# Fitting a minibinder to the helices and loops of Gp29

This site on Gp29 poses a mixed chemical problem. Hydrophobic side chains lie among charged ones, and loops expose backbone groups that a binder must either pair with or leave to water. The binder here is a 91-residue miniprotein that meets the site with a helix and four strands. All structures and binding effects described are inferred by computation, not observed in experiments.

Target sequence: MKTLKDLRNDYNLTQEELAKLFEVSSRTIQNMEKDSSNIKDSLLSKYIVAFNVKYDEIFLGNEYENNVFSDEKKQSIIESFKQLQKV

Starting binder: SLLEFMKKVKEMGMKLAKIVLDNLRREYGDIEILRVKVEFRIDSEGNEYYHVRVWYKFPGSDIVYLNYVRFKFNSNGELKDVVVIEARLPQ

The two are predicted to dock like this:
């Protein structure tokens, strides 16, 4: 999974260059890279199209999060959900 | 109807949040839950996503942790993927 900052950096773009491309202010790009959790769908669609990615490949959240993926916890949660679905 | 759909989303969000909370309590035991947030989104393919966030801390520590869990359902309501991220917030 990639952050919005990762997507921009993969193409070696500055925040100002991306802002011009997306027709938004540089402050908008800066704010979304700090915390993307409330990004508007119209702006998110621009990232998806411009960087040729899918929604589920993008991490939406705060920049200060040190991301550690957990396959063990994933399996535990999936099992709990399946038991909830027993009808 | 739109009303019935929003009720279903609210009910599912609460169920998924409970699953996440129960999982944390089972793993870590005595933790303090600081905040729970659930967000719902739909992508262009009709997949439905529940973004569950739980902020918590251990007794006697100022360090705040985040458990982020993303549930992906296809347009038929089938669970297709779960992403789990543990994060430590800066002090």
């Amino acid at each position: 999974m990639k952050t919005l900052k990762d997507l921009r950096n993969d193409y070696n773009l500055t925040q100002e260059e991306l802002a011009k491309l997306f027709e938004v202010s540089s402050r908008t790009i800066q704010n979304m890279e700090k915390d993307s959790s409330n990004i508007k769908d119209s702006l998110l669609s621009k990232y998806i199209v411009a960087f040729n990615v899918k929604y589920d490949e993008i991490f939406l959240g705060n920049e200060y999060e040190n991301n550690v993926f957990s396959d063990e916890k994933k399996q535990s949660i999936i099992e709990s959900f399946k038991q909830l679905q027993k009808v | 109807s739109l009303l019935e759909f929003m009720k279903k989303v609210k009910e599912m969000g609460m169920k998924l949040a409970k699953i996440v909370l129960d999982n944390l309590r089972r793993e870590y035991g005595d933790i303090e839950i600081l905040r729970v947030k659930v967000e719902f989104r739909i992508d262009s393919e009709g997949n439905e996503y529940y973004h569950v966030r739980v902020w918590y801390k251990f007794p006697g520590s100022d360090i705040v942790y985040l458990n982020y869990v993303r549930f992906k359902f296809n347009s038929n309501g089938e669970l297709k993927d779960v992403v789990v991220i543990e994060a430590r917030l800066p002090q």

Each trial mutates the incumbent, the best design so far. Target residues are always labelled as such; all others belong to the binder.

## Trial 1

Arg41 forms a salt bridge with target Asp41, hydrogen-bonds to the backbone of target Ser37 and Ile39, and rests against target Tyr55 and Leu60. Pro90, in a loop, touches target Tyr64. Does Arg41Thr with Pro90Tyr favour binding or disfavour it?

Strongly disfavours it, by prediction. No reliable docking emerges. Threonine probably cannot replace arginine's reach and charge, though Pro90Tyr may contribute.

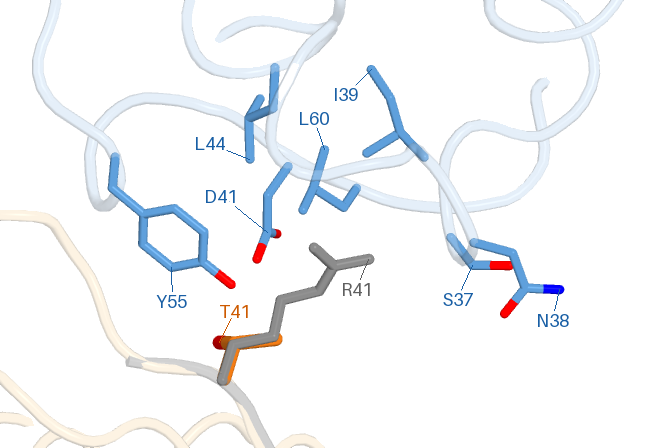
Arg41Thr laid onto the earlier pose near target Ser37, Asp41 and Tyr55, with the old side chain gray, the new one orange and target residues blue. Only one of the repeated predictions is pictured each time, with dashes for its possible hydrogen bonds; only those that persist from model to model count as bonds in the text.

## Trial 2

Phe71, on strand 3, touches target Ile77. Val84, on strand 4, pairs backbones with target Ser70 and contacts target Lys73 and Lys74. Would the binder bind better or worse after Phe71Ala and Val84Met?

Worse, as modelled. Ala71 meets target Phe81 instead, and Met84 reaches target Ile77 but loses the backbone pairing. Asp81 also loses its salt bridge to target Lys74, suggesting that the redistributed bulk unsettles strand 4.

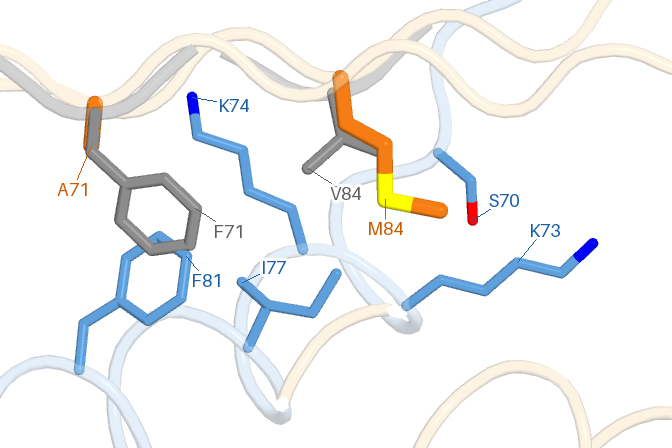
Val84Met and Phe71Ala beside target Ser70, Lys74, Ile77 and Phe81.

## Trial 3

Glu39, on strand 1, grazes target Ser37 and Asn38, while Arg53, on strand 2, hydrogen-bonds to the backbone of target Leu60. Could you say whether Glu39Asn with Arg53His is a favourable change?

It is predicted to be about neutral, so the incumbent stays. Asn39 gains a hydrogen bond to target Asn38, while His53 loses the backbone bond. Gain and loss may cancel.

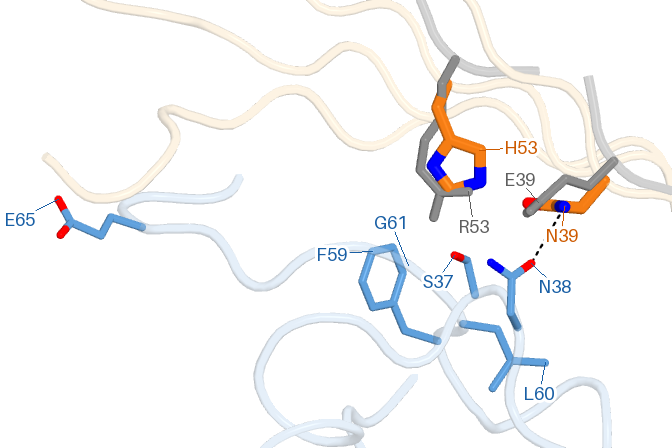
Arg53His and Glu39Asn near target Ser37, Asn38 and Leu60.

## Trial 4

Ile85, on strand 4, lies against target Phe59, Asn67 and Phe69, and Pro90 against target Tyr64. Does Ile85Trp with Pro90Phe favour binding or disfavour it?

Disfavours it, in the computed complex. Trp85 trades target Phe69 for target Met1, and Phe90 finds no lasting partner. The large rings appear to displace existing packing.

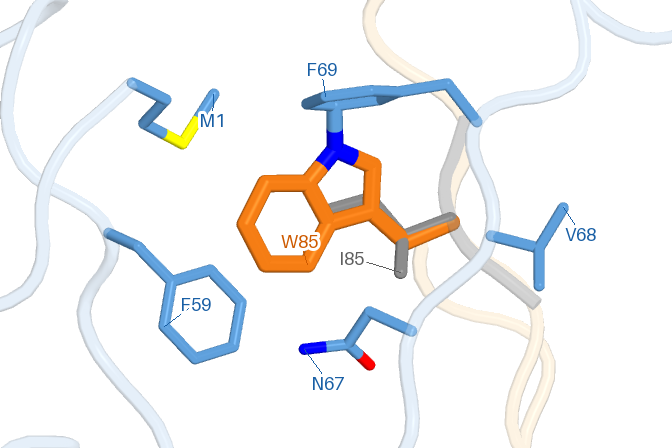
Ile85Trp among target Met1, Phe59, Asn67 and Phe69.

## Trial 5

Phe73, on strand 3, and Leu79, in a loop, both press against target Phe81. Would binding be better or worse after Phe73Tyr and Leu79Tyr?

Far worse, by prediction, with no dependable bound arrangement to inspect. Added bulk or buried hydroxyl groups could spoil this hydrophobic cluster, but neither mutation is tested separately.

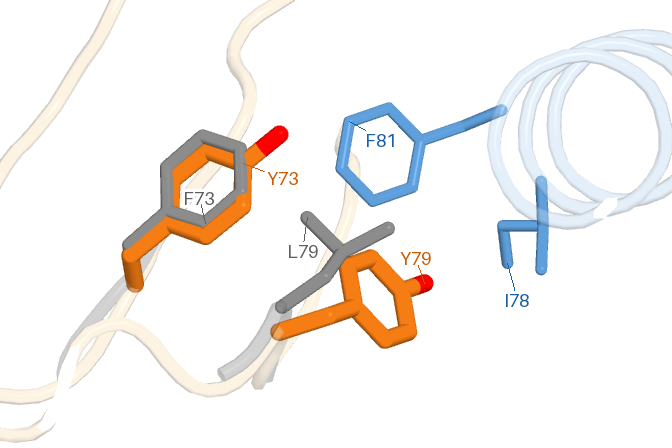
Leu79Tyr and Phe73Tyr laid onto the earlier pose beside target Ile78 and Phe81.

## Trial 6

Glu39 only brushes target Ser37 and Asn38, while Ile85 contacts target Phe59, Asn67 and Phe69. Is Glu39Gln with Ile85Ala a favourable change?

Yes, the predicted gain is large, and this design becomes the incumbent. Gln39 hydrogen-bonds to target Asn38 and the backbone of target Ser37. Ala85 keeps target Asn67 and Phe69, and Arg53 gains a salt bridge to target Glu65. An amide can donate hydrogen bonds that a carboxylate cannot, and alanine may let the sheet settle more comfortably. Either could explain the gain.

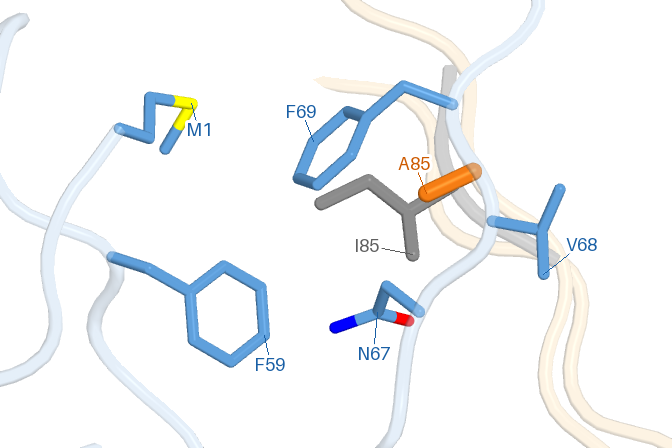
Ile85Ala facing target Phe59, Asn67 and Phe69.

## Trial 7

Leu16, on the helix, touches target Phe81, and Arg41 pairs with target Asp41. Arg70, on strand 3, lies against target Asp56 and hydrogen-bonds to its backbone. Do Leu16Tyr, Arg41Glu and Arg70Asp favour binding or disfavour it?

They are predicted to disfavour it heavily, and the binder cannot be placed with confidence. Repulsion is a likely cause, since both new acids would face target aspartates. The tyrosine's effect is unknown.

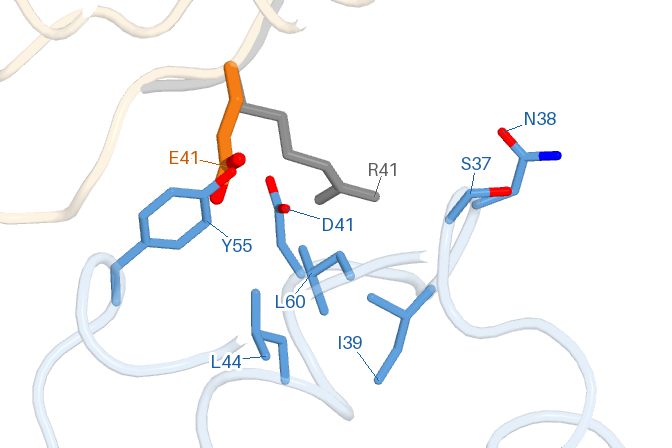
Arg41Glu laid onto the earlier pose near target Asp41, Tyr55 and Leu60.

## Trial 8

Arg70 holds the backbone of target Asp56, and Phe73 meets target Phe81. Would the binder bind better or worse after Arg70Thr and Phe73Leu?

Much worse, as computed. Thr70 has no stable contact, while Leu73 still touches target Phe81. The lost arginine bond is a plausible cause, although leucine may also pack less well than a ring.

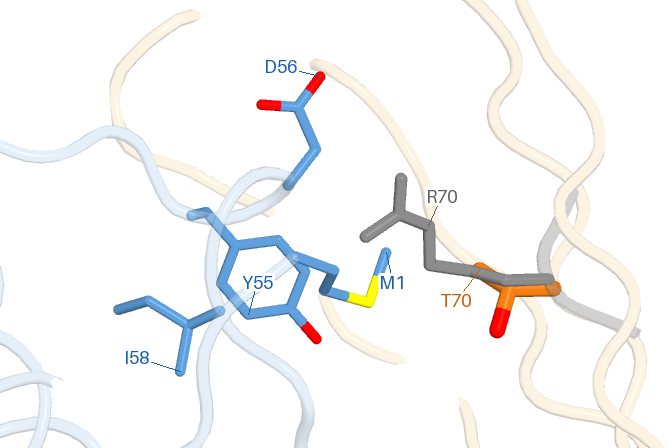
Arg70Thr near target Met1, Tyr55 and Asp56.

## Trial 9

Trp55, on strand 2, skims target Tyr64. Ala87, on strand 4, rests against target Glu65 and Asn67. Could you say whether Trp55Arg with Ala87Ser is favourable?

No, the prediction is unfavourable. Ser87 hydrogen-bonds to target Asn67, but Arg55 makes no lasting contact, and Arg53 loses its salt bridge to target Glu65. A new positive charge nearby may disturb Arg53.

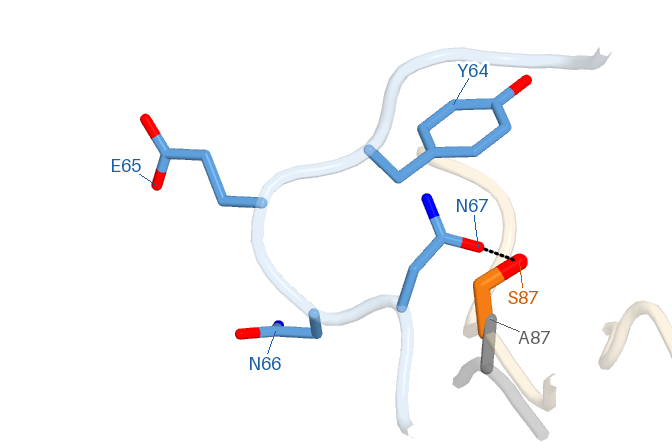
Ala87Ser beside target Tyr64, Glu65, Asn66 and Asn67.

## Trial 10

Val9, on the helix, has no consistent target contact, and Ala87 touches target Glu65 and Asn67. Does Val9Ala with Ala87Ser favour binding or disfavour it?

Favours it, by prediction, and both mutations join the incumbent. Ser87 hydrogen-bonds to target Asn67 and to the backbone of target Asn66 and Asn67. A small hydroxyl seems to suit this polar loop, which casts suspicion on Trp55Arg in the previous trial. The contacts reveal no role for Ala9.

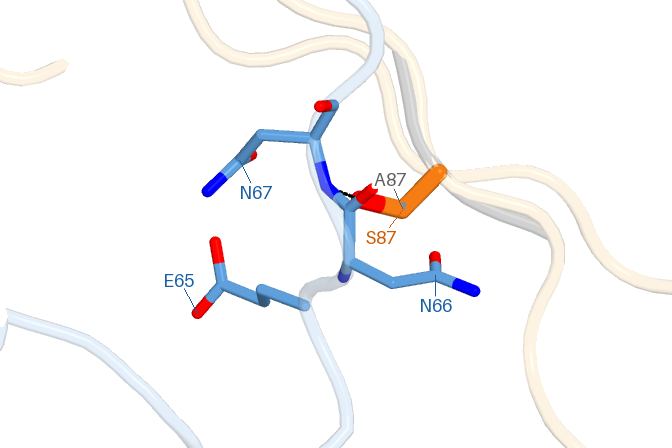
Ala87Ser against target Glu65, Asn66 and Asn67.

## Trial 11

Ala85 touches target Asn67 and Phe69, and Ser87 bonds to target Asn66 and Asn67. Would binding be better or worse after Ala85Val and Ser87Arg?

Far worse, as modelled. Both new side chains reach target Phe59, and Arg87 bonds to target Asn67 and the backbone of target Asn62. However, the bond to target Asn66 disappears, and target Glu65 loses its Arg53 salt bridge and Leu66 packing. The extra bulk probably shifts the target loop.

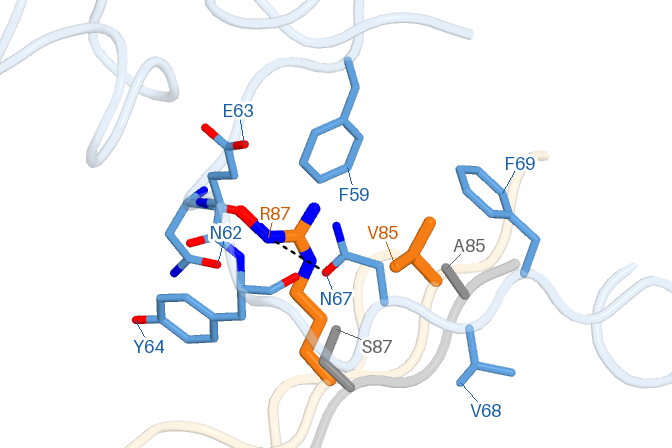
Ser87Arg and Ala85Val among target Phe59, Asn62, Tyr64 and Asn67.

## Trial 12

Asp22, on the helix, has no regular target partner, while Ala85 and Ser87 lie along the target loop from Glu65 to Phe69. Are Asp22Glu, Ala85Val and Ser87Arg together a favourable change?

No, they are predicted to be very unfavourable. Glu22 finds no partner, Val85 touches only target Phe69, and Arg87 again reaches target Asn62. The same contacts with target Glu65 vanish, so lengthening the helix's acid apparently offers no rescue.

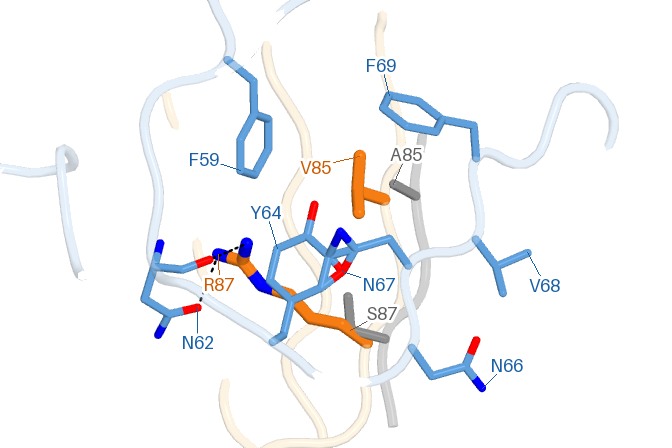
Ser87Arg and Ala85Val near target Phe59, Asn62, Tyr64 and Phe69.

## Trial 13

Arg41 engages target Asp41 and the nearby loop backbone, Arg70 holds target Asp56, and Phe71 touches target Ile77. Do Arg41Lys, Arg70Ser and Phe71Tyr favour binding or disfavour it?

They greatly disfavour it, by prediction. Lys41 keeps the salt bridge but loses the backbone bonds, Ser70 has no lasting contact, and Tyr71 still meets target Ile77. Charge alone may not replace arginine's branched hydrogen-bond donor, though the mutations' effects cannot be separated.

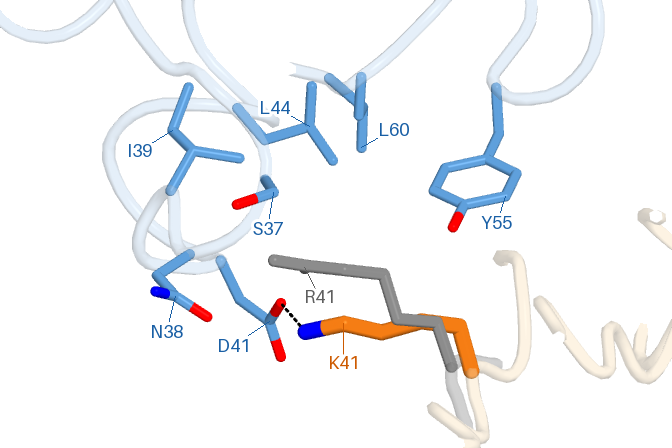
Arg41Lys beside target Ser37, Ile39, Asp41 and Tyr55.

## Trial 14

On the helix, Phe5 makes no sustained target contact, and Glu27 forms a salt bridge with target Lys73. Would the binder bind better or worse after Phe5Lys and Glu27Tyr?

Worse, as computed. Tyr27 exchanges the salt bridge for packing against target Lys73 and Ser76, while Lys5 stays out of the interface. The contacts do not settle the cause, but replacing phenylalanine with a charged residue might weaken the binder's own fold.

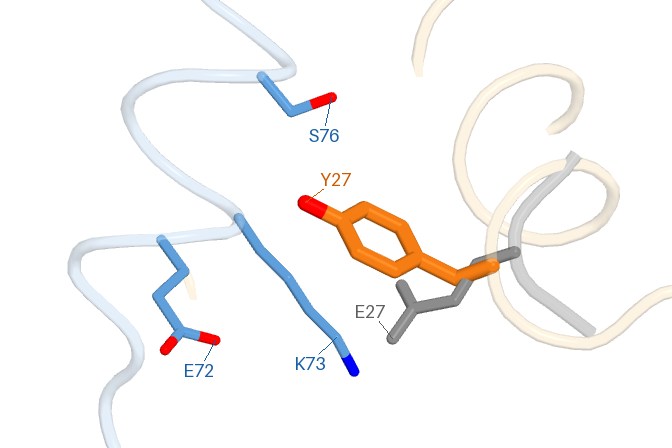
Glu27Tyr near target Glu72, Lys73 and Ser76.

## Trial 15

Arg70 bonds to the backbone of target Asp56, and Ser87 to target Asn66 and Asn67. Could you say whether Arg70Met with Ser87Asn is favourable?

No, it is expected to be unfavourable. Asn87 preserves serine's hydrogen bonds, whereas Met70 merely grazes target Met1. Position 70 is the likelier cause, since methionine's side chain offers length but no hydrogen-bond donor.

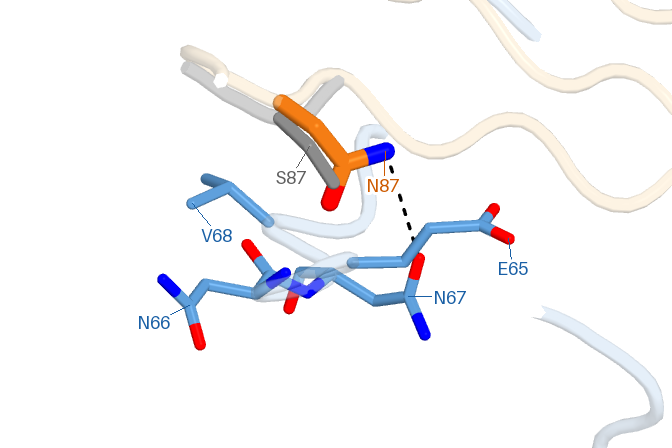
Ser87Asn alongside target Glu65, Asn66 and Asn67.

## Trial 16

Arg70 contacts target Asp56, Ala85 meets target Asn67 and Phe69, and the loop residue Leu89 touches target Tyr64. Do Arg70His, Ala85Ser and Leu89Ala favour binding or disfavour it?

They disfavour it, by prediction. His70 touches target Met1 instead, and Ala89 keeps target Tyr64. Ser85 swaps its packing for a bond to the backbone of target Asn66, while Ser87 loses a bond to target Asn67. The new contacts probably fail to repay those lost.

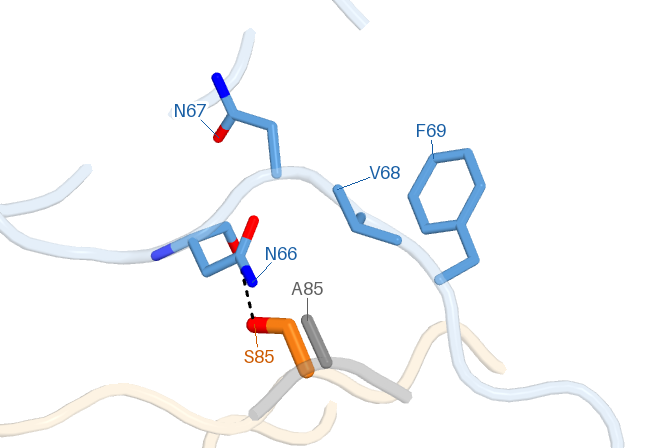
Ala85Ser beside target Asn66, Asn67 and Phe69.

## Trial 17

Tyr68, on strand 3, leans on target Phe59, and Ser87 bonds to target Asn66 and Asn67. Would binding be better or worse after Tyr68Trp and Ser87Arg?

Much worse, as modelled. Trp68 keeps its packing and bonds to the backbone of target Leu60. Arg87 gives up serine's bonds for the backbone of target Tyr64. The salt bridge from Arg53 to target Glu65 breaks, as in the other Arg87 variants, suggesting that arginine is too large here.

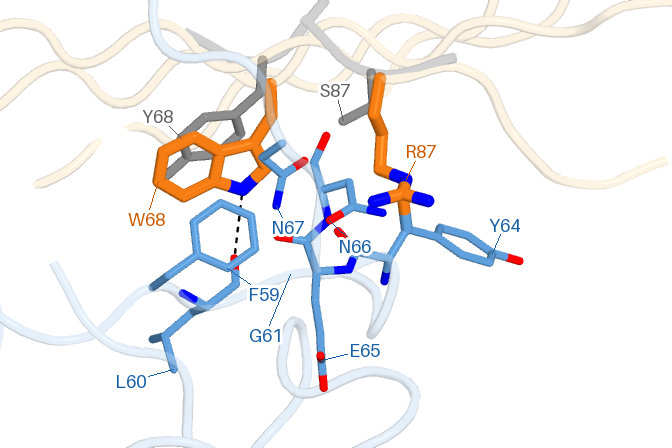
Ser87Arg and Tyr68Trp among target Phe59, Leu60, Tyr64 and Glu65.

## Trial 18

On the helix, Lys10 has no stable target contact, Arg26 brushes target Ser80, and Glu27 forms a salt bridge with target Lys73. Are Lys10Glu, Arg26Lys and Glu27Tyr together a favourable change?

Yes, they are predicted to be favourable, and all three enter the incumbent. Tyr27 lies against target Lys73 and Ser76, Lys26 grazes target Ser76, and Glu10 has no target partner. Tyr27 packs against the same residues in trial 14, so the accompanying mutations probably decide the difference, in a way the contacts do not explain.

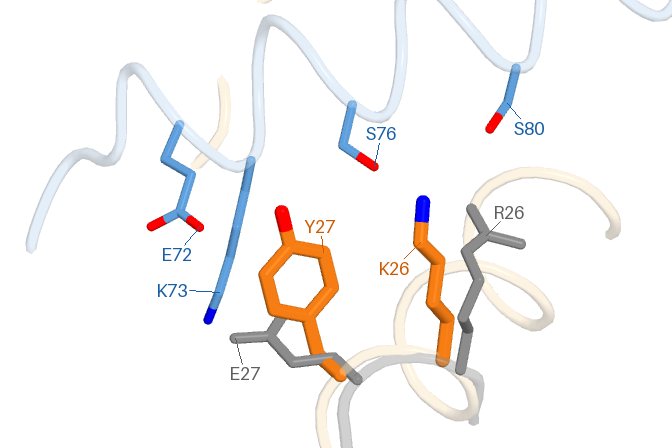
Glu27Tyr and Arg26Lys near target Lys73, Ser76 and Ser80.

## What Gp29 asks of a binder

The best design carries Val9Ala, Lys10Glu, Arg26Lys, Glu27Tyr, Glu39Gln, Ile85Ala and Ala87Ser. It is predicted to bind far better than the starting design, with a confidently modelled interface.

Final binder: SLLEFMKKAEEMGMKLAKIVLDNLRKYYGDIEILRVKVQFRIDSEGNEYYHVRVWYKFPGSDIVYLNYVRFKFNSNGELKDVVVAESRLPQ

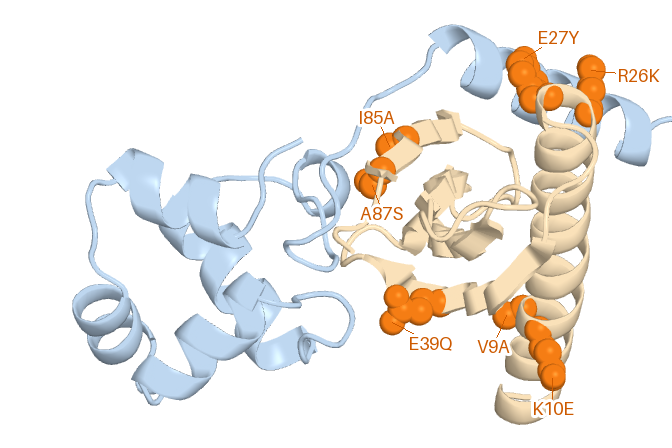
The final complex, with the target pale blue, the binder pale orange and side chains that differ from the start as orange spheres.

Every trial combines mutations, so preferences at single positions remain inferences. Along the target helix, the predictions favour hydrophobic cover: Leu16, Ile19, Phe73 and Leu79 around target Phe81, and Phe71 and Val82 on target Ile77. Asp81 and Glu86 pair with target Lys74 and Lys73 respectively, and position 27 can give up its charge for tyrosine.

On strand 4, they favour keeping the backbone bonds from Val84 and Glu86 to target Ser70 and Val68, with small side chains alongside: nonpolar alanine at 85 and hydrogen-bonding serine at 87. Elsewhere on the sheet, they favour long donors that reach the target backbone, namely glutamine at 39 and arginine at 41, 53 and 70. Arg41 and Arg53 also form salt bridges with target Asp41 and Glu65.

The predictions argue against replacing Arg41 or Arg70, placing acids opposite the target's aspartates, crowding target Phe81 with tyrosines, and adding bulk at 84, 85 or 87, where new contacts tend to come at the expense of existing ones.